The starting design is an antibody Fv set against a pyridoxamine 5'-phosphate oxidase N-terminal domain-containing protein from Desulfobacterales. Every structure and binding outcome here is computed, not measured.

Target: MFLISHQLKDFISQIKPAMVATADKTGRPNVSPKGSLRVLDEHHLLFADLRSPITTNNLKENPYLSMIGFDPATRTGWRIWGKAVEITDSGGLYDRLRDEYAAKGKVNYAIKVLVEKGMIF

Starting design: VH: QVQLVQSGAEVKKPGSSVKVSCKASGGTISDNPVSWVRQAPGQGLEWMGWIHLFYDRTNYAQKFQGRVIITADESSNTAYMELNSLKSEDTAVYYCAKLRLIPLGSDPLAGSFVMDIWGQGTMVTVSS VL: DIVLTQTPLSLPVSLGDQASISCRSSQSLVRSDGENLLHWYLQKPGQSPKLLIYKASNRASGVPDRFSGSGSGTDFTLKISRVEAEDLGVYFCSQPGVLLKYTFGAGTKLELK

Co-folded model of the target and the binder:
Amino acid sequence: MFLISHQLKDFISQIKPAMVATADKTGRPNVSPKGSLRVLDEHHLLFADLRSPITTNNLKENPYLSMIGFDPATRTGWRIWGKAVEITDSGGLYDRLRDEYAAKGKVNYAIKVLVEKGMIF
Amino acid sequence: QVQLVQSGAEVKKPGSSVKVSCKASGGTISDNPVSWVRQAPGQGLEWMGWIHLFYDRTNYAQKFQGRVIITADESSNTAYMELNSLKSEDTAVYYCAKLRLIPLGSDPLAGSFVMDIWGQGTMVTVSS
Amino acid sequence: DIVLTQTPLSLPVSLGDQASISCRSSQSLVRSDGENLLHWYLQKPGQSPKLLIYKASNRASGVPDRFSGSGSGTDFTLKISRVEAEDLGVYFCSQPGVLLKYTFGAGTKLELK
Repeated sequence: MFLISHQLKDFISQIKPAMVATADKTGRPNVSPKGSLRVLDEHHLLFADLRSPITTNNLKENPYLSMIGFDPATRTGWRIWGKAVEITDSGGLYDRLRDEYAAKGKVNYAIKVLVEKGMIF
Repeated sequence: QVQLVQSGAEVKKPGSSVKVSCKASGGTISDNPVSWVRQAPGQGLEWMGWIHLFYDRTNYAQKFQGRVIITADESSNTAYMELNSLKSEDTAVYYCAKLRLIPLGSDPLAGSFVMDIWGQGTMVTVSS
Repeated sequence: DIVLTQTPLSLPVSLGDQASISCRSSQSLVRSDGENLLHWYLQKPGQSPKLLIYKASNRASGVPDRFSGSGSGTDFTLKISRVEAEDLGVYFCSQPGVLLKYTFGAGTKLELK
């Protein structure tokens, strides 16, 4: 089981937005930015779906995703590969995201990601 | 060949400010970050912050956040570091350094920066 | 922040000696493709620092081959096979951190006995 190191957590937290790649079950890709990404614990990430129906619909039928964050000024970034393990519109994680983003719009889902691999570059 | 020439030594009173200049020749100060590092007498090196003029980005060490302002002027090819609310503990030699990209593996976009070209240093003495 | 711990802080030598300086990081400095972002600088008396070794083991331009760097992860070593007078000064290890928030080790002063 992959462990998110302290340094990888710092890169994910400080280099935004995350570009999130998903695909439907036939392999048709989608990429969208996520500003809400945060490290939830040593194995998981969390992000909100506000206006990303393609991302969420893809993850419901194909849970695999990858993400990249890149800072062109410092030429550094991070990548992760993982899978959506929860897609919820209720409960504590959802409520926390809903409250945090209340001024920005309706949170449709909280998406919890199990990280399978990650790197810093 | 790129060279960095800094402004001369300064003596300041506590509570005042200092602005050190760093003029580049033989290259631009806008294409890579310019970093500021200080060294108190008999002590090690302490990173203060950097500016990347092309991206209009700065980053400061937490210790100096709120007291340091790093700027640059492309037309004069000069970077500046201003340190406010000076204390005796700010007595140090202040260096500017231009960073150089070192590629990371085979990815041409990713890399690390090293402090490649250093200015000669500027002694700032803070005393009452 | 990542802490770099150098040992020893002072290293007295005779000319011609081999010298060895250690730098230990509080976190792994490994990046993609296995490269380690640990750099070494030399500050000779009365001079600005100069890059000596980058990415743990690569000599900067003009650095003699008597200097070698090694190590990975959290433990790094700088060696000088035969110390010359021009090698005297303070050696600093450094790492770039997230968004180039650099940290330095405290330095190792290489000096004559």

Binder residues are marked HC (heavy chain) or LC (light chain), numbered sequentially along each; unmarked residues are the target's. HC CDR2 covers the loop around Ala73, with HC Arg57 forming a salt bridge to Asp71. HC CDR3 hydrogen-bonds to Arg75 and leans on Phe121. LC CDR1 meets the strand carrying Ile120, while LC CDR3 rests on the helix around Phe11. Each mutant is made from, and compared with, the best so far: the working design.

## Mutant 1

Does changing LC arginine 31 to tyrosine tighten binding?

Prediction: Yes, it binds more tightly. In CDR1, the arginine packed only against Ile120. The tyrosine also reaches Phe11 and Phe121, a greasy patch that probably suits a ring better than a charge. LC Ser28 gains a backbone hydrogen bond to Gln7. This becomes the working design.

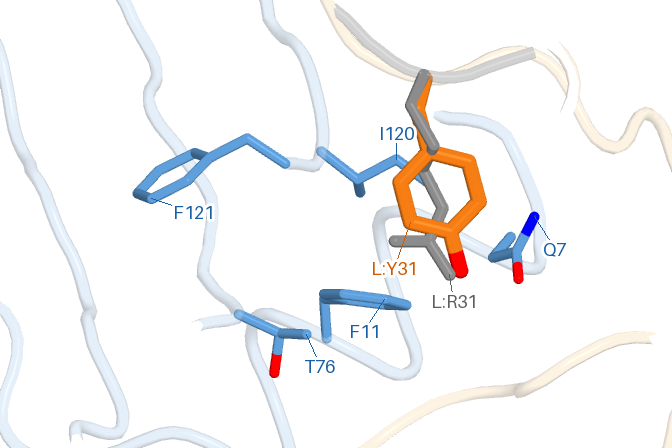
LC arginine 31 to tyrosine near Phe11, Ile120 and Phe121, with the old side chain gray, the new one orange and target residues blue. Only one of the repeated predictions is pictured each time, with dashes for its possible hydrogen bonds; the text goes by what most predictions agree on, which may be fewer bonds.

## Mutant 2

What do HC arginine 57 to lysine, alanine 110 to histidine and glycine 111 to valine, plus LC leucine 99 to glycine, do to affinity?

Prediction: They lower it sharply. The original residues touched Asp71, Phe121, Arg75 and the Gln14 region. No reliable pose emerges, so the cause is unresolved.

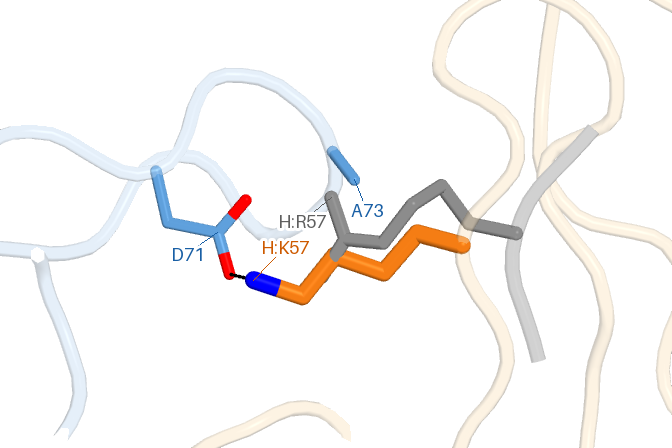
HC arginine 57 to lysine beside Asp71 and Ala73.

## Mutant 3

Should HC leucine 104 to threonine and glycine 111 to valine, with LC glutamine 27 to isoleucine and tyrosine 31 to proline, bind worse?

Prediction: Yes, far worse. HC Thr104 lets go of Phe121, HC Val111 loses the backbone bond to Arg75, and LC Pro31 only grazes Ile120. LC Ile27 trades a hydrogen bond to Gln7 for packing on His6 and Gln7. Any of these could contribute.

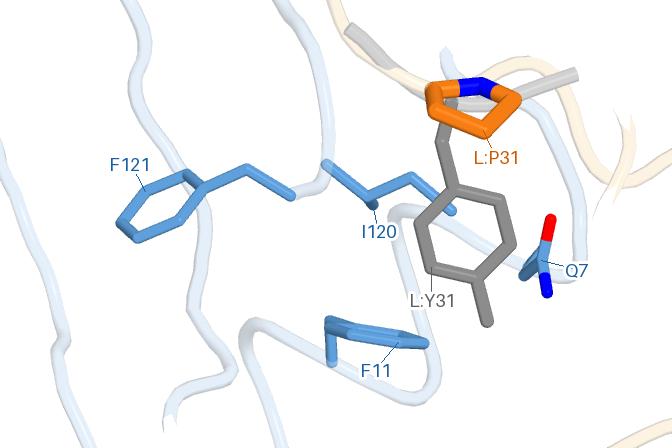
LC tyrosine 31 to proline near Phe11, Ile120 and Phe121.

## Mutant 4

Is binding tighter with HC histidine 52 to tyrosine and proline 108 to glutamine, plus LC valine 30 to glutamate and serine 32 to alanine?

Prediction: Yes, tighter. HC Gln108 makes a backbone hydrogen bond to Arg75, which the proline was only brushing. LC Ala32 keeps its backbone bond to Ile120 and adds packing on Phe121. HC Tyr52 still covers Ala73, though HC Arg57 no longer does, and LC Glu30 stays peripheral. The credit can't be divided; all four carry forward.

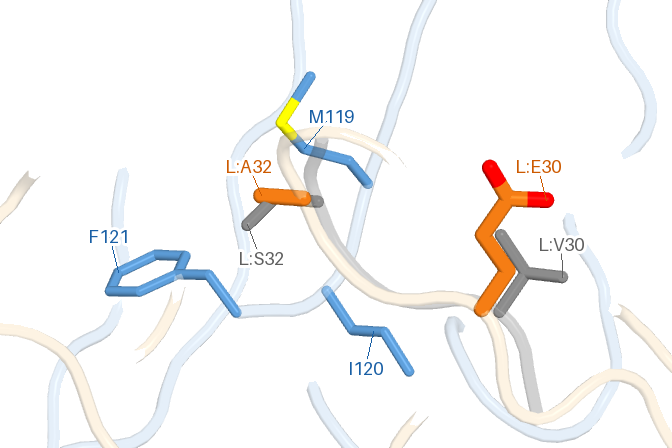
LC serine 32 to alanine and valine 30 to glutamate beside Met119, Ile120 and Phe121.

## Mutant 5

How does HC methionine 115 to phenylalanine affect affinity?

Prediction: It holds steady. Neither side chain makes a lasting target contact from this part of CDR3, so the methionine stays.

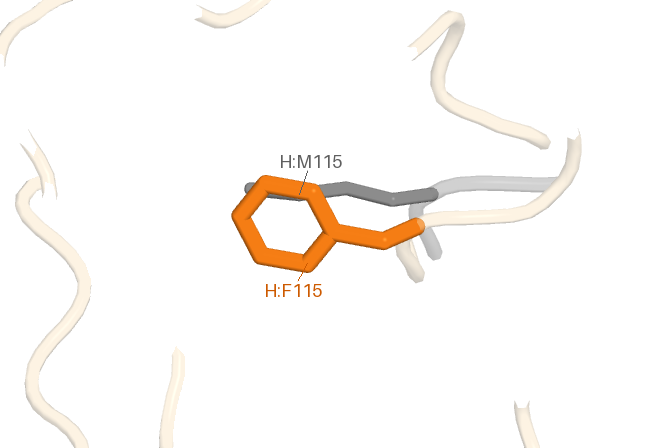
HC methionine 115 to phenylalanine, with no target residue close enough to draw.

## Mutant 6

Should HC leucine 104 to phenylalanine with LC lysine 101 to arginine weaken binding?

Prediction: No, it should bind better. HC Phe104 packs on Phe121 as the leucine did, while LC Arg101 gives up the lysine's hydrogen bond to Gln14. Ring-to-ring packing is a plausible benefit, but neither mutation is tried alone. Both join the working design.

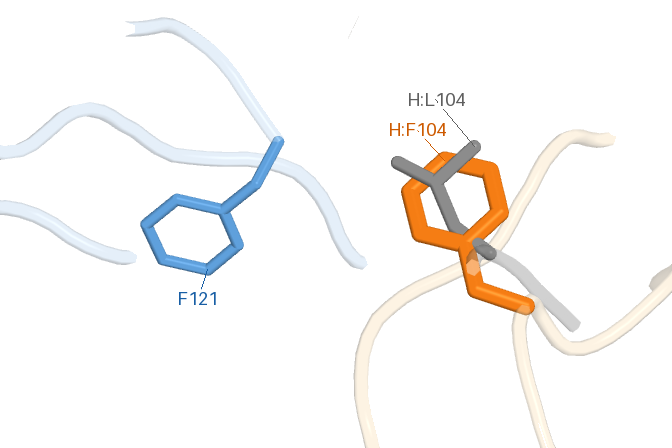
HC leucine 104 to phenylalanine beside Phe121.

## Mutant 7

Do HC leucine 101 to valine and phenylalanine 113 to arginine, with LC tyrosine 31 to histidine and glycine 97 to arginine, tighten binding?

Prediction: No, it is much weaker. The complex can't be modelled with confidence. Both HC residues packed on Arg75, where a new positive charge may be repelled, and both LC positions lay near Phe11.

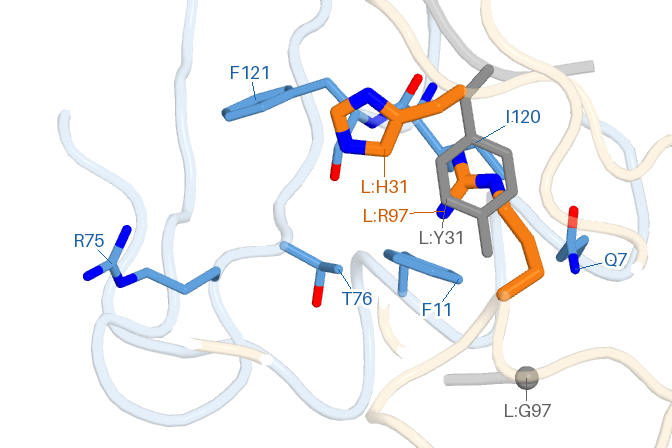
LC tyrosine 31 to histidine and glycine 97 to arginine, laid onto the earlier design's pose near Phe11, Ile120 and Phe121.

## Mutant 8

What does HC alanine 110 to glutamine do to affinity?

Prediction: It lowers it. The glutamine still touches Phe121, and LC Val98 picks up Ile15, but HC Trp50 loses Thr74 and HC Phe113 loses Arg75. The longer, polar side chain may nudge its neighbors out of place.

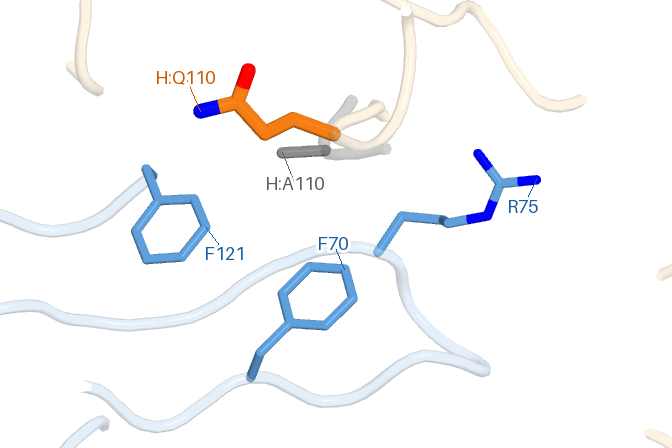
HC alanine 110 to glutamine among Phe70, Arg75 and Phe121.

## Mutant 9

Should HC leucine 109 to valine bind worse?

Prediction: No, about the same. The smaller valine preserves both the packing on Phe70 and the backbone hydrogen bond to Arg75. The leucine stays.

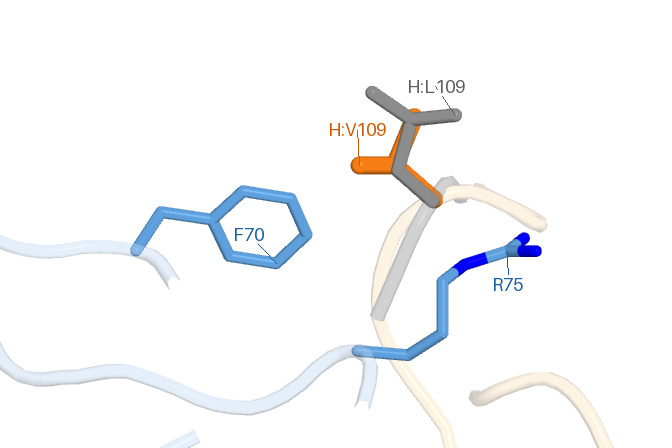
HC leucine 109 to valine beside Phe70 and Arg75.

## Mutant 10

Does HC leucine 109 to isoleucine with glycine 111 to serine bind more tightly?

Prediction: No, far more weakly. HC Ile109 keeps Phe70 but loses its backbone bond to Arg75. HC Ser111 hydrogen-bonds to Arg75, though no longer backbone to backbone, and LC Ala32 slips off Phe121. Since valine is tolerated at HC 109, the serine is the likelier cause.

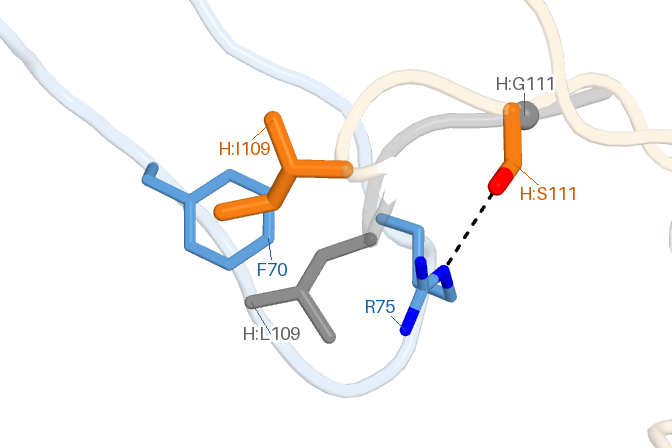
HC leucine 109 to isoleucine and glycine 111 to serine beside Phe70 and Arg75.

## Mutant 11

What happens to affinity with HC arginine 57 to asparagine, leucine 109 to glutamate and phenylalanine 113 to histidine, plus LC tyrosine 31 to lysine?

Prediction: It falls steeply. There is no dependable pose to inspect. The mutations remove the charge paired with Asp71 and put polar groups where side chains packed on Phe70, Thr74 and Phe11.

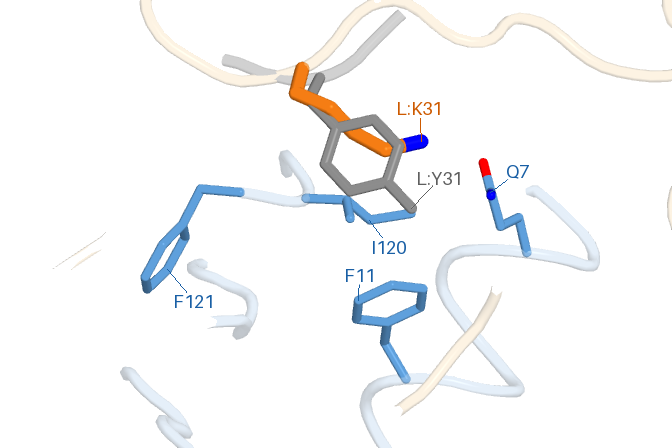
LC tyrosine 31 to lysine near Phe11, Ile120 and Phe121.

## Mutant 12

Should HC leucine 109 to methionine weaken binding?

Prediction: No, it is about the same. Methionine also keeps the Phe70 packing and the Arg75 backbone bond, suggesting that several hydrophobic shapes fit here. The working design is unchanged.

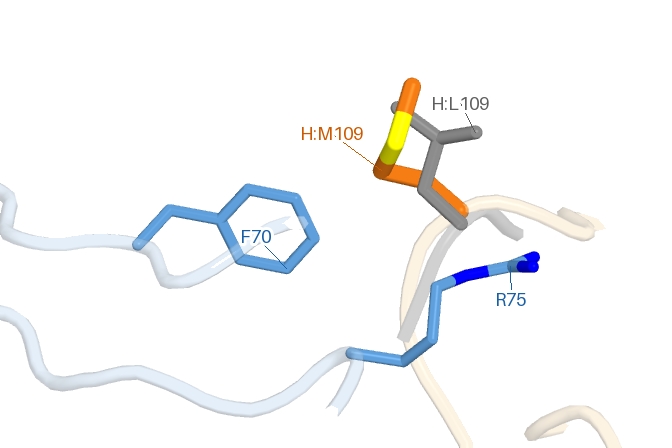
HC leucine 109 to methionine beside Phe70 and Arg75.

## Mutant 13

Does HC glycine 111 to glutamate tighten binding?

Prediction: No, it is much weaker. A salt bridge to Arg75 replaces the glycine's backbone bond. Meanwhile HC Leu109 loses both Phe70 and Arg75, and HC Ala110 loses Phe121. The loop probably needs glycine's small size or backbone freedom to sit close, which also fits the valine and serine mutants.

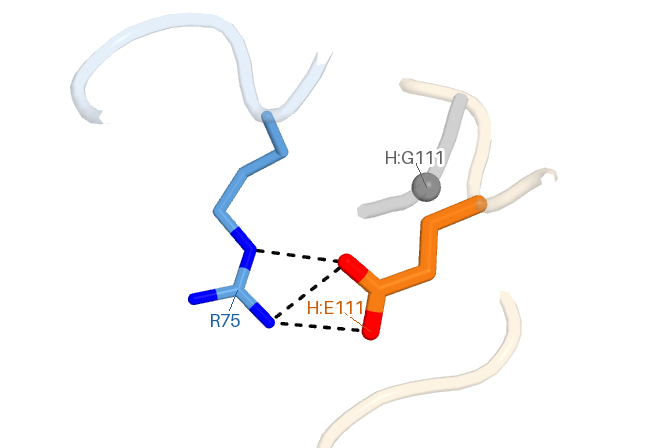
HC glycine 111 to glutamate beside Arg75.

## Mutant 14

What do HC tyrosine 52 to leucine, leucine 109 to isoleucine, alanine 110 to proline and phenylalanine 113 to tyrosine do to affinity?

Prediction: They lower it greatly. The original residues covered Ala73, Phe70, Phe121, Thr74 and Arg75. Proline might distort CDR3, but without a trustworthy pose that remains a guess.

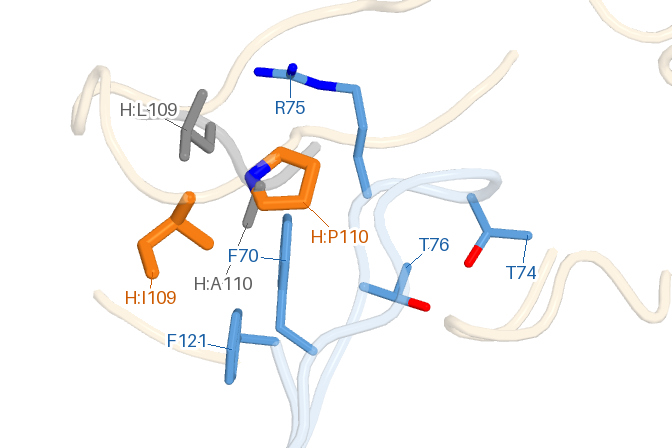
HC alanine 110 to proline and leucine 109 to isoleucine near Phe70, Arg75 and Phe121.

## Mutant 15

Should LC tyrosine 31 to histidine bind worse?

Prediction: Yes, worse than the working design. Histidine keeps Ile120 and Phe121 but misses Phe11. Its smaller, more polar ring seems unable to span the patch.

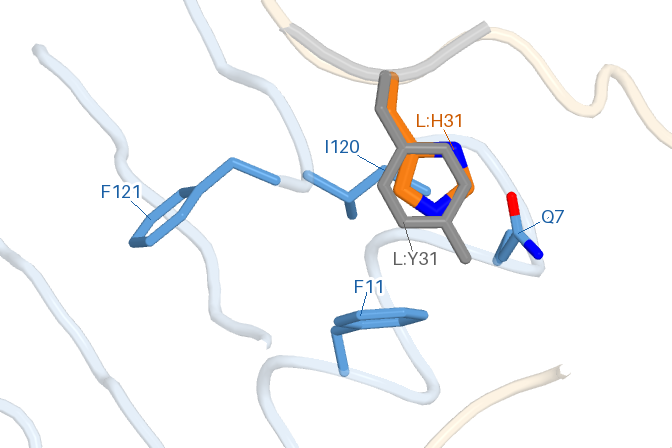
LC tyrosine 31 to histidine near Phe11, Ile120 and Phe121.

## Mutant 16

Does LC tyrosine 31 to phenylalanine with LC arginine 101 to histidine bind more tightly?

Prediction: No, binding is weaker. LC Phe31 retains all three packing partners, and LC His101 loses only a glancing touch on Gln14. The contacts don't explain the drop; either the missing hydroxyl or the lost arginine could matter.

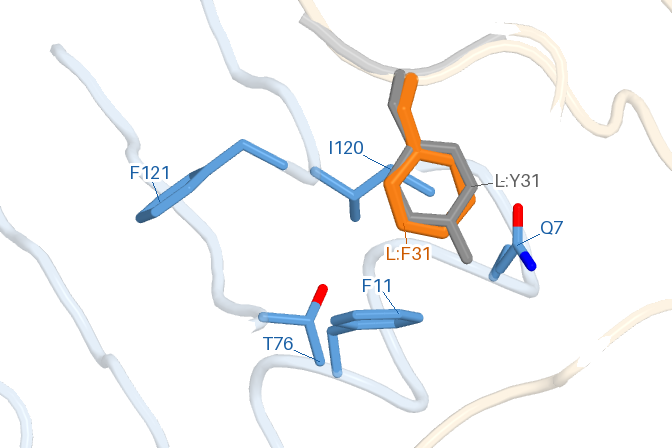
LC tyrosine 31 to phenylalanine near Phe11, Ile120 and Phe121.

## What this target wants

The best design is mutant 6, predicted to bind far better than the start. It carries HC Tyr52, Phe104 and Gln108, with LC Glu30, Tyr31, Ala32 and Arg101.

Final design: VH: QVQLVQSGAEVKKPGSSVKVSCKASGGTISDNPVSWVRQAPGQGLEWMGWIYLFYDRTNYAQKFQGRVIITADESSNTAYMELNSLKSEDTAVYYCAKLRLIPFGSDQLAGSFVMDIWGQGTMVTVSS VL: DIVLTQTPLSLPVSLGDQASISCRSSQSLEYADGENLLHWYLQKPGQSPKLLIYKASNRASGVPDRFSGSGSGTDFTLKISRVEAEDLGVYFCSQPGVLLRYTFGAGTKLELK

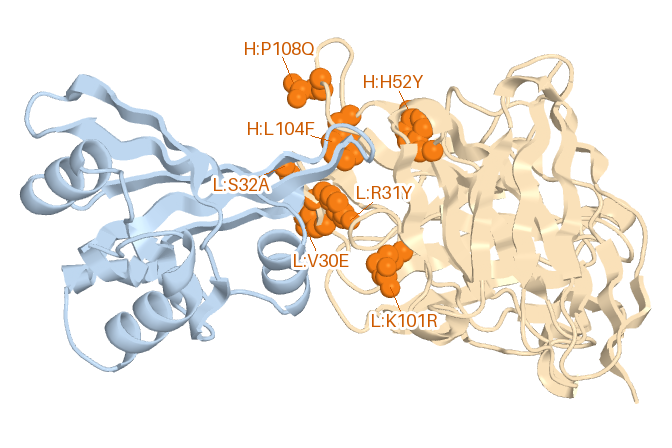
The final complex, with the target pale blue, the binder pale orange and side chains that differ from the start as orange spheres.

The predictions favor covering Phe11, Ile120 and Phe121 with tyrosine at LC 31, beside a backbone bond from LC 32 to Ile120. HC Phe104 also packs on Phe121, though its gain is never isolated. Along Arg75, they favor backbone hydrogen bonds from a compact HC CDR3: glycine at 111, a small alanine at 110, and leucine, valine or methionine at 109 against Phe70.

The best design also keeps the HC Arg57 salt bridge to Asp71, aromatics at HC 50, 52, 55 and 113 over the Pro72 to Arg75 stretch, and LC Val98 and Leu99 along the Asp10 to Ile15 stretch. None of these is probed singly.

The predictions argue against a long polar side chain at HC 110, a smaller polar ring or a positive charge at LC 31, and replacing HC Gly111, even to gain a salt bridge.